The target was a periplasmic heavy metal sensor from Bacteria, and the sequence shown may be one domain of it.

Target sequence: MQQQRTIGLKPEQRTTITRAIQEFQTKVLDLQWQMQDETQRLTELLDKPAVDQTAALAQIDKLLAVERDVKRAHIGLLIQIKNNLTADQQARLRQVSSP

Starting binder, the first template: SKLRELLSAPINIIQIYITNGIILLILFGDPEEAKKNVKEGMKEQREFVKKLIKKYGLEDEEDEIMKDVDKYLEEIEKEFDKFIEEIEEEEEQ

Modelled complex:
Amino acid sequence: MQQQRTIGLKPEQRTTITRAIQEFQTKVLDLQWQMQDETQRLTELLDKPAVDQTAALAQIDKLLAVERDVKRAHIGLLIQIKNNLTADQQARLRQVSSP
Amino acid sequence: SKLRELLSAPINIIQIYITNGIILLILFGDPEEAKKNVKEGMKEQREFVKKLIKKYGLEDEEDEIMKDVDKYLEEIEKEFDKFIEEIEEEEEQ
């Protein structure tokens, strides 16, 4: 009944999961810079005295594409973690999350 | 403007590191590793803001900006530490 072995991760599983998290964090940092660049472009369009709505909405679509990429990277990380766990480890996770 | 502020909401580096800290806590059961990940996120968030300050030539305002950033990050760290404390209390029951 030891809490430290609730899931029973092996050292190589810990290393793999940690590496996946670090790679995801690096990717999100790069995407955040893309987001900043696209946000600046939208700001420039909106600061004009007569705002071109077609151009502004197209720029919003670029911002949404970056947000989509962040969400896809996040879900991809969760899938990588899940697929690194054995069926028994996944079952133990469900027990911990259930009242 | 309000529009600029809303569109700057994608500054979410610390939120990513918080989520991953929770993953580390749940999977590894290691509060110190989770806290370390949050502290790394705070460092990355501060560096990102400092680079933005330089990019936009806002160095004259840097002290005021970083004061607000640090206040925000300290609040987040306190909430994360409280979350860990609550989980540790539940384990005692």

Nothing here was measured in a laboratory: the structures were computed, and each effect was judged from how favorably a structure prediction model scored the interface.

## Step 1: I13W

The substitution I13W, in helix 2 of the binder, was predicted to destabilize the complex by a wide margin, so the template kept I13. In the template, I13 was a mid-sized, greasy side chain resting against the target's L29 and Q32. With W13, the model did not settle on a binding pose reliable enough for contacts to be read. A likely reason is size: the much bulkier indole may not have fitted where isoleucine had been.

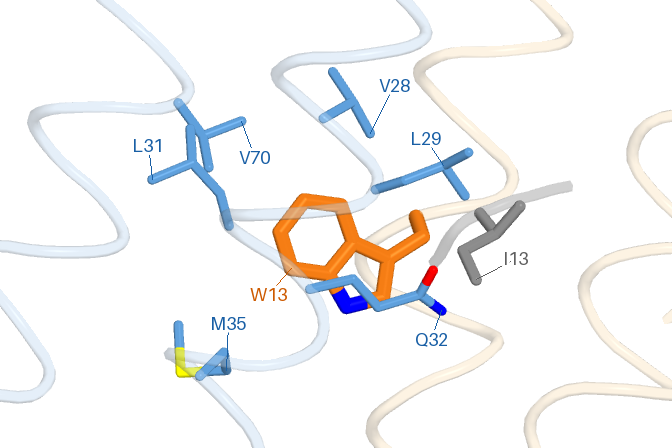
I13W in close-up, with the old side chain in gray, the new one in orange and target residues in blue, including L29, Q32 and M35. Each close-up shows one of several predicted models, with close polar atoms joined by dashes; the text counts only contacts that most of the models share.

## Step 2: L27W

With L27W, near the end of helix 2, computed binding went down sharply, and L27 stayed in the template. L27 had been in nonpolar contact with the target's I17 and L93. No dependable pose emerged for W27, so its new surroundings cannot be described. As at position 13, the added bulk of tryptophan is a plausible cause, though without a trustworthy pose this remains a guess.

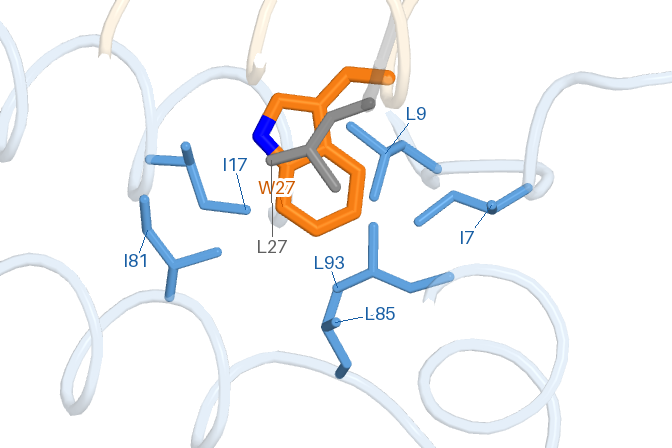
L27W in close-up, with the target's I17, L93 and neighboring residues drawn.

## Step 3: P10W

P10W, in the loop before helix 2, ranked lower than the template and was not carried forward. P10 had sat against the target's M35; W10 lost that contact and only grazed Q32. Changes spread to other binder residues. A9 moved against M35, I13 exchanged L29 for V28, and T19 gained contact with H74, while I16 lost V28 and N20 lost its hydrogen bond to Q25. The large tryptophan probably disturbed the fit around it without finding a good contact of its own.

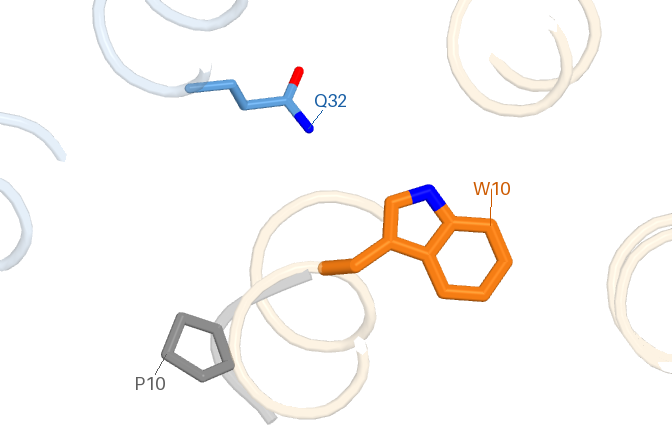
P10W in close-up, with the old binder laid onto the new pose and the target's Q32 drawn.

## Step 4: N37Q

N37Q, in helix 3, was predicted to impair binding, and N37 was retained. The substitution lengthened the side chain but kept its amide group, and Q37 still formed a hydrogen bond to the target's Q25, just as N37 had. What disappeared was a second hydrogen bond to Q25, the one from the binder's N20. The longer side chain may have upset an arrangement in which both asparagines shared that glutamine.

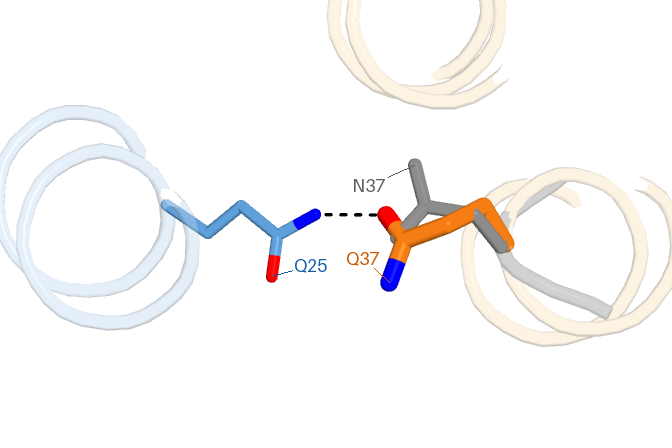
N37Q in close-up, with the target's Q25 drawn.

## Step 5: F48H

In helix 3, F48H was predicted to weaken binding, and the template remained unchanged. F48 had lain against the target's Q32, W33 and Q36. H48 kept its contacts with Q32 and W33 but lost the one with Q36. Histidine is still aromatic, but it is smaller and more polar than phenylalanine, which probably made it a poorer partner for the broad, largely nonpolar face of W33.

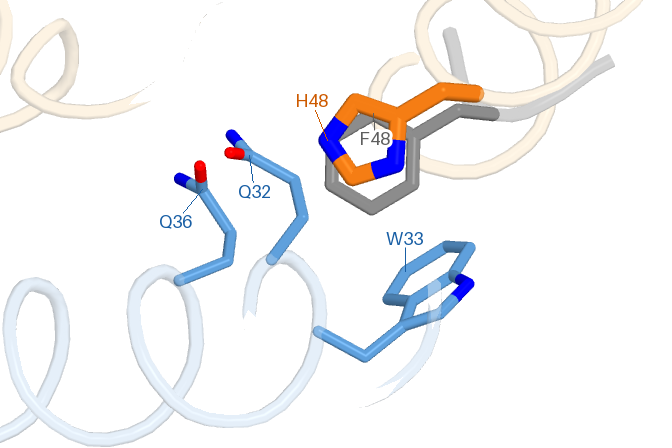
F48H in close-up, with the target's Q32, W33 and Q36 drawn.

## Step 6: I16Y

I16Y, in the middle of helix 2, was predicted to improve binding, and Y16 became part of the template. I16 had touched the target's F24 and V28. Y16 kept both and extended to V70 and H74, so that one side chain now bridged separate stretches of the target. N20 lost its contact with F24 in the same model, evidently a tolerable cost. The larger aromatic side chain probably covered more of this mostly nonpolar patch than isoleucine could.

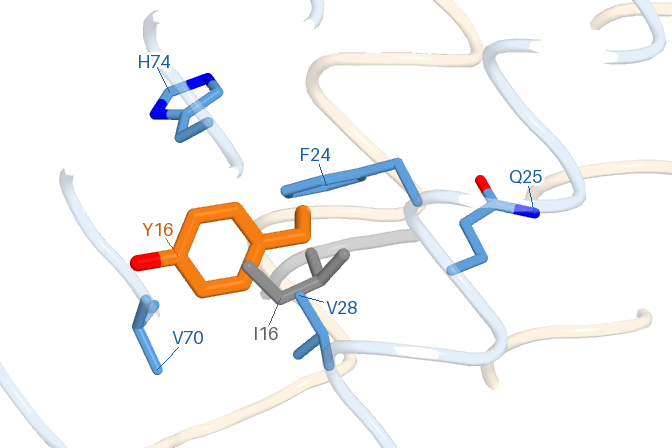
I16Y in close-up, with the target's F24, V28, V70 and H74 among the residues drawn.

## Step 7: I23L

The next substitution, I23L in helix 2, left computed binding about where it was, and the template kept I23. Both side chains rested against the target's I81. Leucine and isoleucine have the same size and greasiness and differ only in where they branch, which fits the near-neutral result. The binder's I11 did lose its contacts with L31, M35 and V70, yet that loss was not matched by a clear change in rank.

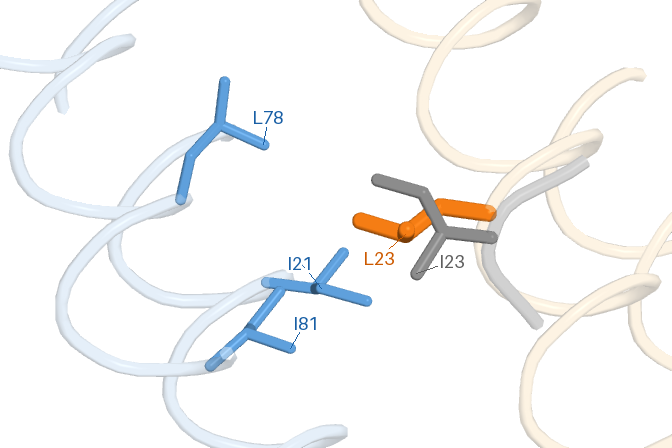
I23L in close-up, with the target's I21, L78 and I81 drawn.

## Step 8: T19E

T19E, also in helix 2, was predicted to stabilize the complex, and E19 joined Y16 in the template. T19 had only brushed against the target's H74. E19 formed a hydrogen bond to that histidine. Glutamate is longer than threonine and carries a charged carboxylate, so it was probably better able to reach H74 and engage it as a polar partner. The gain was a plain one, made beside a histidine that Y16 already touched.

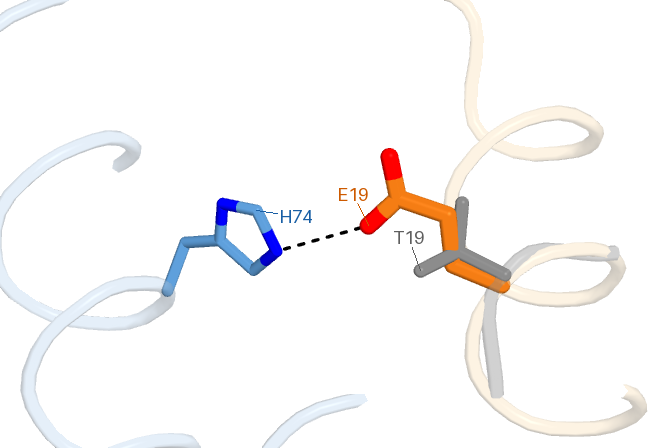
T19E in close-up, with the target's H74 drawn.

## Step 9: A9L

A9L, in the loop ahead of helix 2, was predicted to make little difference, and A9 stayed. The small alanine had made only marginal contact with the target's Q36, and L9 had no lasting contact with the target at all. Extra nonpolar bulk appears to have counted for little here because it found no target surface to cover.

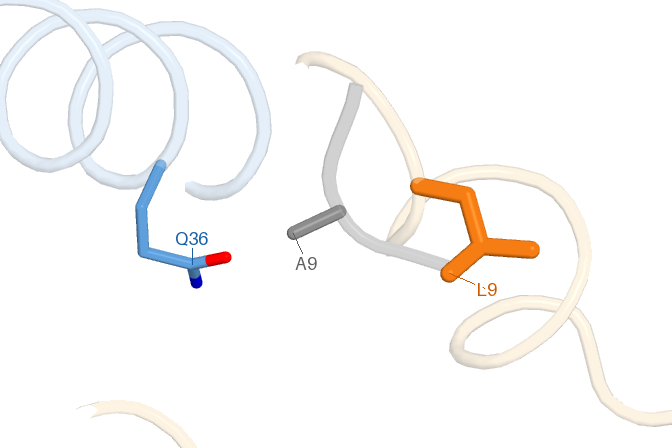
A9L in close-up, with the target's Q36 drawn.

## Step 10: L24M

For L24M, in helix 2, predicted binding was essentially unchanged, and the template kept L24. Both side chains rested against the target's I21. Methionine is nonpolar and similar in size to leucine, so it could plausibly do the same job. Elsewhere, the binder's E33 gained a salt bridge with R14, F48 gained contact with Q36, and K55 gained a hydrogen bond to Q36. These additions did not lift the design clearly above the template.

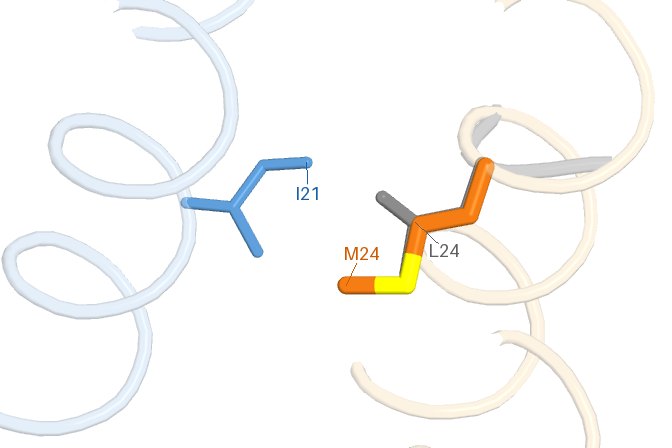
L24M in close-up, with the target's I21 drawn.

## Step 11: K54E

K54E, in helix 3, was also close to neutral in the predictions, and K54 was kept. The substitution reversed the side chain's charge, but neither K54 nor E54 had a steady contact with the target. That distance probably explains the small effect. Nearby, F48 gained contact with the target's Q36 while K55 lost a hydrogen bond to Q40, with no clear net change.

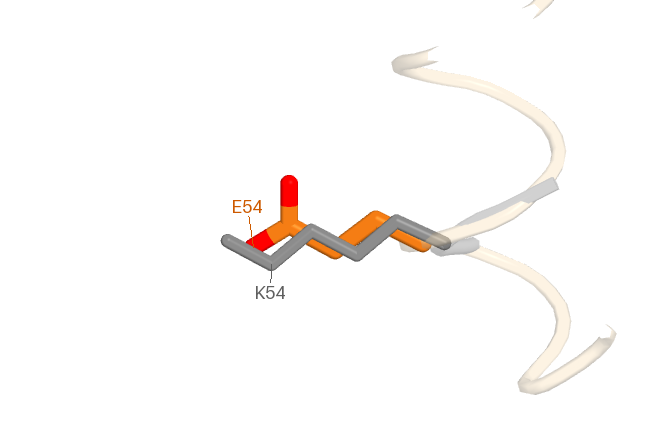
K54E in close-up, with no target residue near enough to be drawn.

## Step 12: N20G

N20G, in helix 2, was predicted to destabilize the complex strongly, so N20 remained. N20 had rested against the target's I21 and formed a hydrogen bond to Q25. G20, with no side chain beyond a hydrogen atom, made only faint contact with either residue. E19 and I23 gained contacts with H74 and I21, but Y16 lost H74 and K55 lost its hydrogen bond to Q40. The likeliest reason for the drop is the loss of the amide side chain; glycine also tends to loosen helices, which may have added to it.

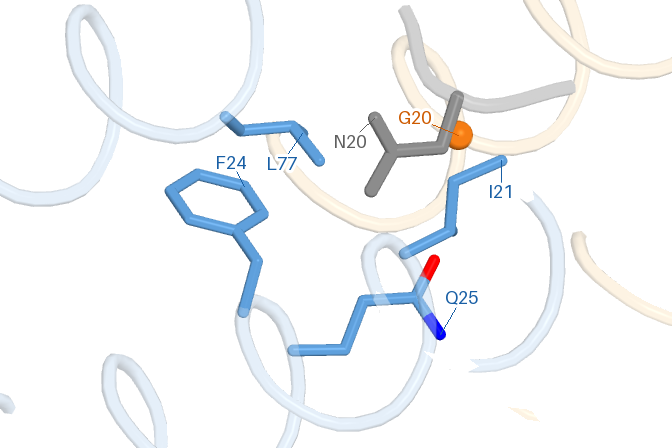
N20G in close-up, with the target's I21, F24, Q25 and L77 drawn.

## Step 13: F48L

F48L returned to the helix 3 position tried earlier as histidine, and computed binding fell steeply. The template kept F48. At this stage F48 lay against the target's Q32 and W33; L48 held on to W33 but lost Q32. K55 also lost its hydrogen bond to Q40. Leucine is nonpolar but smaller and not aromatic. Together with the weaker result for H48, this suggests that the position favors a side chain that is at once large, aromatic and nonpolar.

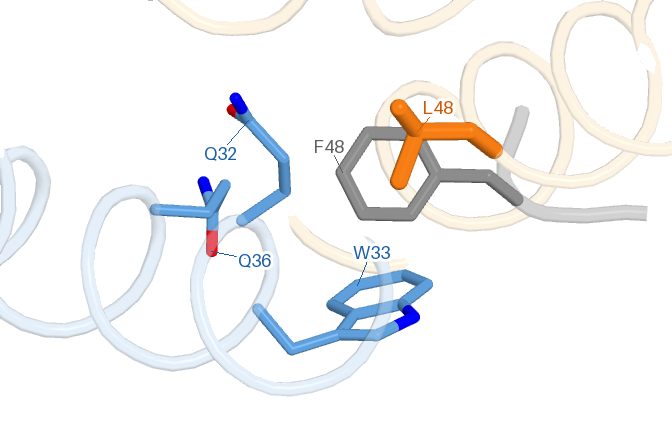
F48L in close-up, with the target's Q32, W33 and Q36 drawn.

## Step 14: E92S

E92S, near the end of helix 4, had no clear predicted effect, and E92 stayed in the template. The substitution removed a negative charge and shortened the side chain, but neither version had a steady contact with the target. With no partner to lose, a small effect is unsurprising.

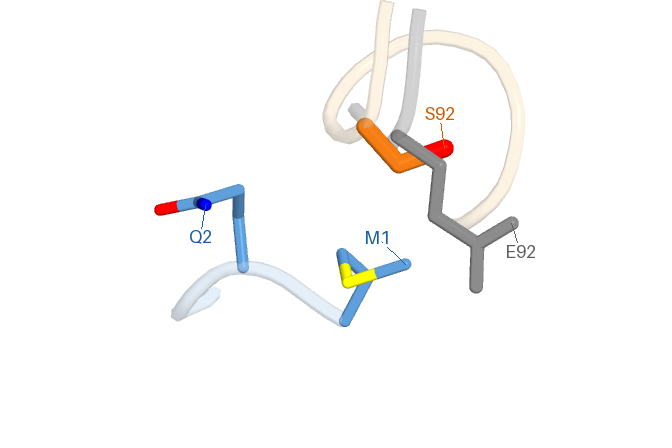
E92S in close-up, with the target's M1 and Q2 drawn.

## Step 15: E91D

One residue earlier in helix 4, E91D ranked on a par with the template, which kept E91. E91 had touched the target's Q4 and R5, and its side chain formed a hydrogen bond to the backbone of R5. D91 gave up Q4 and that hydrogen bond but formed a salt bridge with R5. Both residues are acidic, so the negative charge beside the positively charged arginine was preserved, which may be why the exchange came out even.

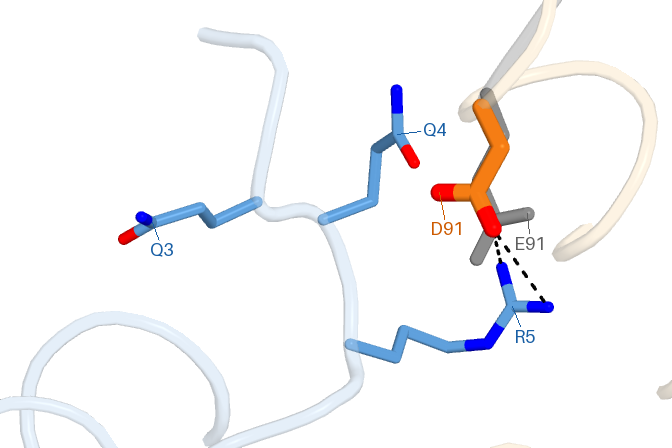
E91D in close-up, with the target's Q3, Q4 and R5 drawn.

## Step 16: Y16A

Y16A cut the helix 2 tyrosine back to a methyl group and was predicted to weaken binding greatly; Y16 stayed. The tyrosine had covered the target's F24, V28, V70 and H74, whereas A16 only skimmed F24. I13 also lost L29 and L52 lost W33, while Q45 gained a hydrogen bond to Q32. The result agrees with the earlier gain from isoleucine to tyrosine: this patch seems to reward a large side chain that fills it.

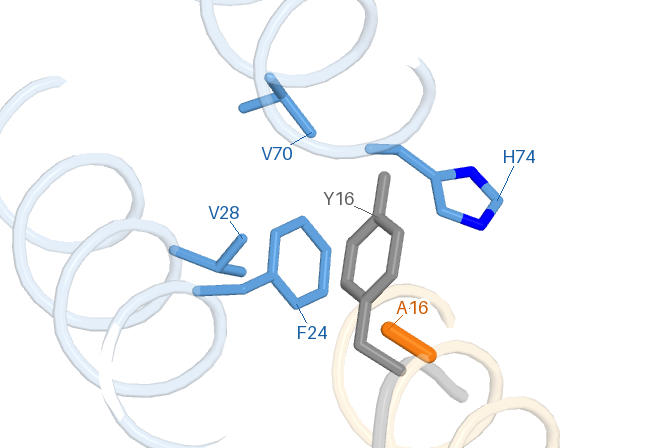
Y16A in close-up, with the target's F24, V28, V70 and H74 drawn.

## Step 17: F28W

F28W, at the end of helix 2, was predicted to impair binding, and F28 was retained. Both aromatic side chains touched the target's L9, R14 and I17, so the direct contacts do not account for the decline. Nearby, L27 exchanged L93 for L9, and F48 gained Q36. The larger tryptophan may have fitted less comfortably, but the evidence for that is thin.

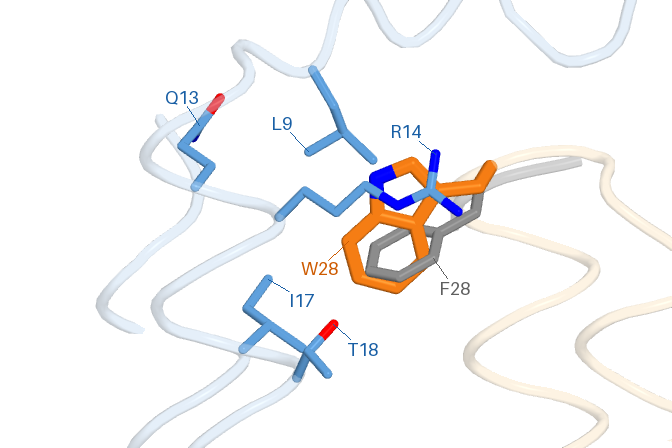
F28W in close-up, with the target's L9, R14 and I17 among the residues drawn.

## Step 18: I26Y

I26Y, in helix 2, brought no clear change in predicted binding, and the template kept I26. I26 had made only slight contact with the target's R5, I7 and L93. Y26 instead lay against V96 and S97, close to the end of the target chain. L27 gained L85, E33 gained a salt bridge with R14, and Q45 gained a hydrogen bond to Q32. The contacts do not explain why these apparent gains failed to raise the rank.

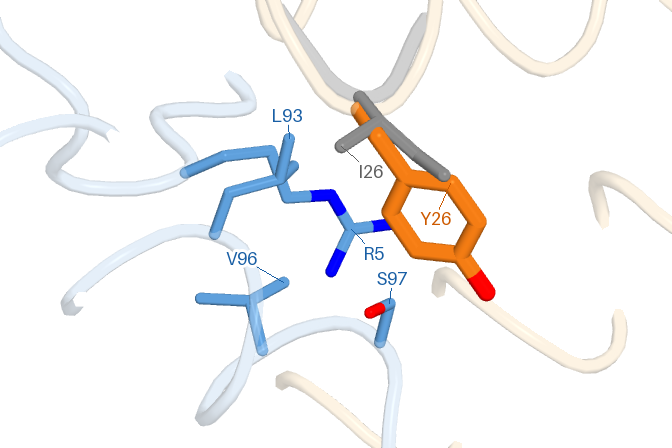
I26Y in close-up, with the target's R5, L93, V96 and S97 drawn.

## Step 19: N20V

N20V, at the helix 2 position tried earlier as glycine, ranked lower than the template, and N20 was kept. V20 touched the target's I21, F24 and Q25, but it could not replace the hydrogen bond to Q25. E19 gained contact with H74, while L24 lost I21 and K55 lost its hydrogen bond to Q40. Nonpolar contact did not make up for the missing amide, which is probably what Q25 favors here.

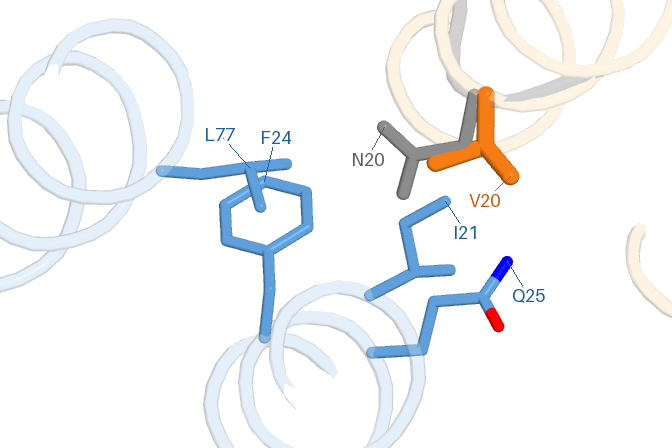
N20V in close-up, with the target's I21, F24 and Q25 among the residues drawn.

## The final design

The best-ranked design carried I16Y and T19E and was otherwise identical to the starting binder. It was predicted to bind far more tightly than the start, with a confidently modelled interface. Whether it binds in reality is unknown.

Final binder: SKLRELLSAPINIIQYYIENGIILLILFGDPEEAKKNVKEGMKEQREFVKKLIKKYGLEDEEDEIMKDVDKYLEEIEKEFDKFIEEIEEEEEQ

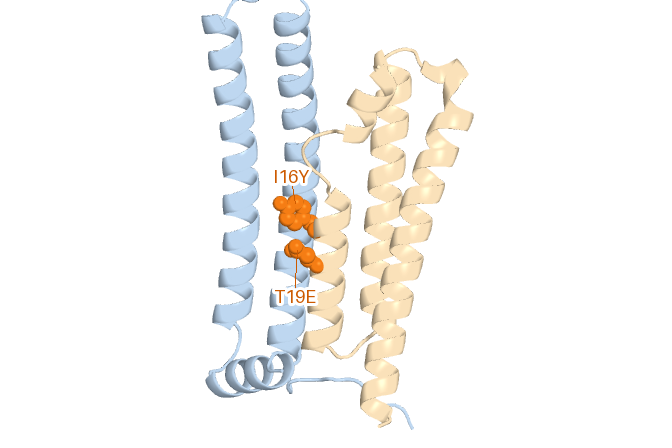
The whole final complex, with the target in pale blue, the binder in pale orange, and the side chains that differ from the start, Y16 and E19, as orange spheres.

## What this target wants from a binder

The predictions favor a binder whose helix 2 presents a mostly nonpolar face with a few well-placed polar groups. Position 16 carried much of the interface: a large aromatic side chain suited the patch formed by the target's F24, V28, V70 and H74, while isoleucine ranked lower and alanine much lower. Position 19 favored glutamate, which formed a hydrogen bond to H74. Position 20 favored asparagine beside Q25, since neither valine nor glycine replaced its hydrogen bond. N37 addressed the same glutamine, and even the close relative Q37 ranked lower.

In helix 3, position 48 called for phenylalanine against W33 and Q32; histidine and leucine each fell short. Positions 13 and 27 favored their mid-sized nonpolar residues, and position 28 favored phenylalanine. Tryptophan lowered the rank at each of these, and at position 10 too, so added bulk is best avoided where the fit already looks close.

Other positions were more forgiving. Leucine at 23 and methionine at 24 were tolerated, as was aspartate at 91, where an acidic side chain faced R5. Substitutions at 9, 26, 54 and 92, where the original residues had little or no contact with the target, changed little. For this target, the predictions favor filling the patch around V70 and H74 and keeping the polar partners of Q25, rather than adding size or contacts indiscriminately.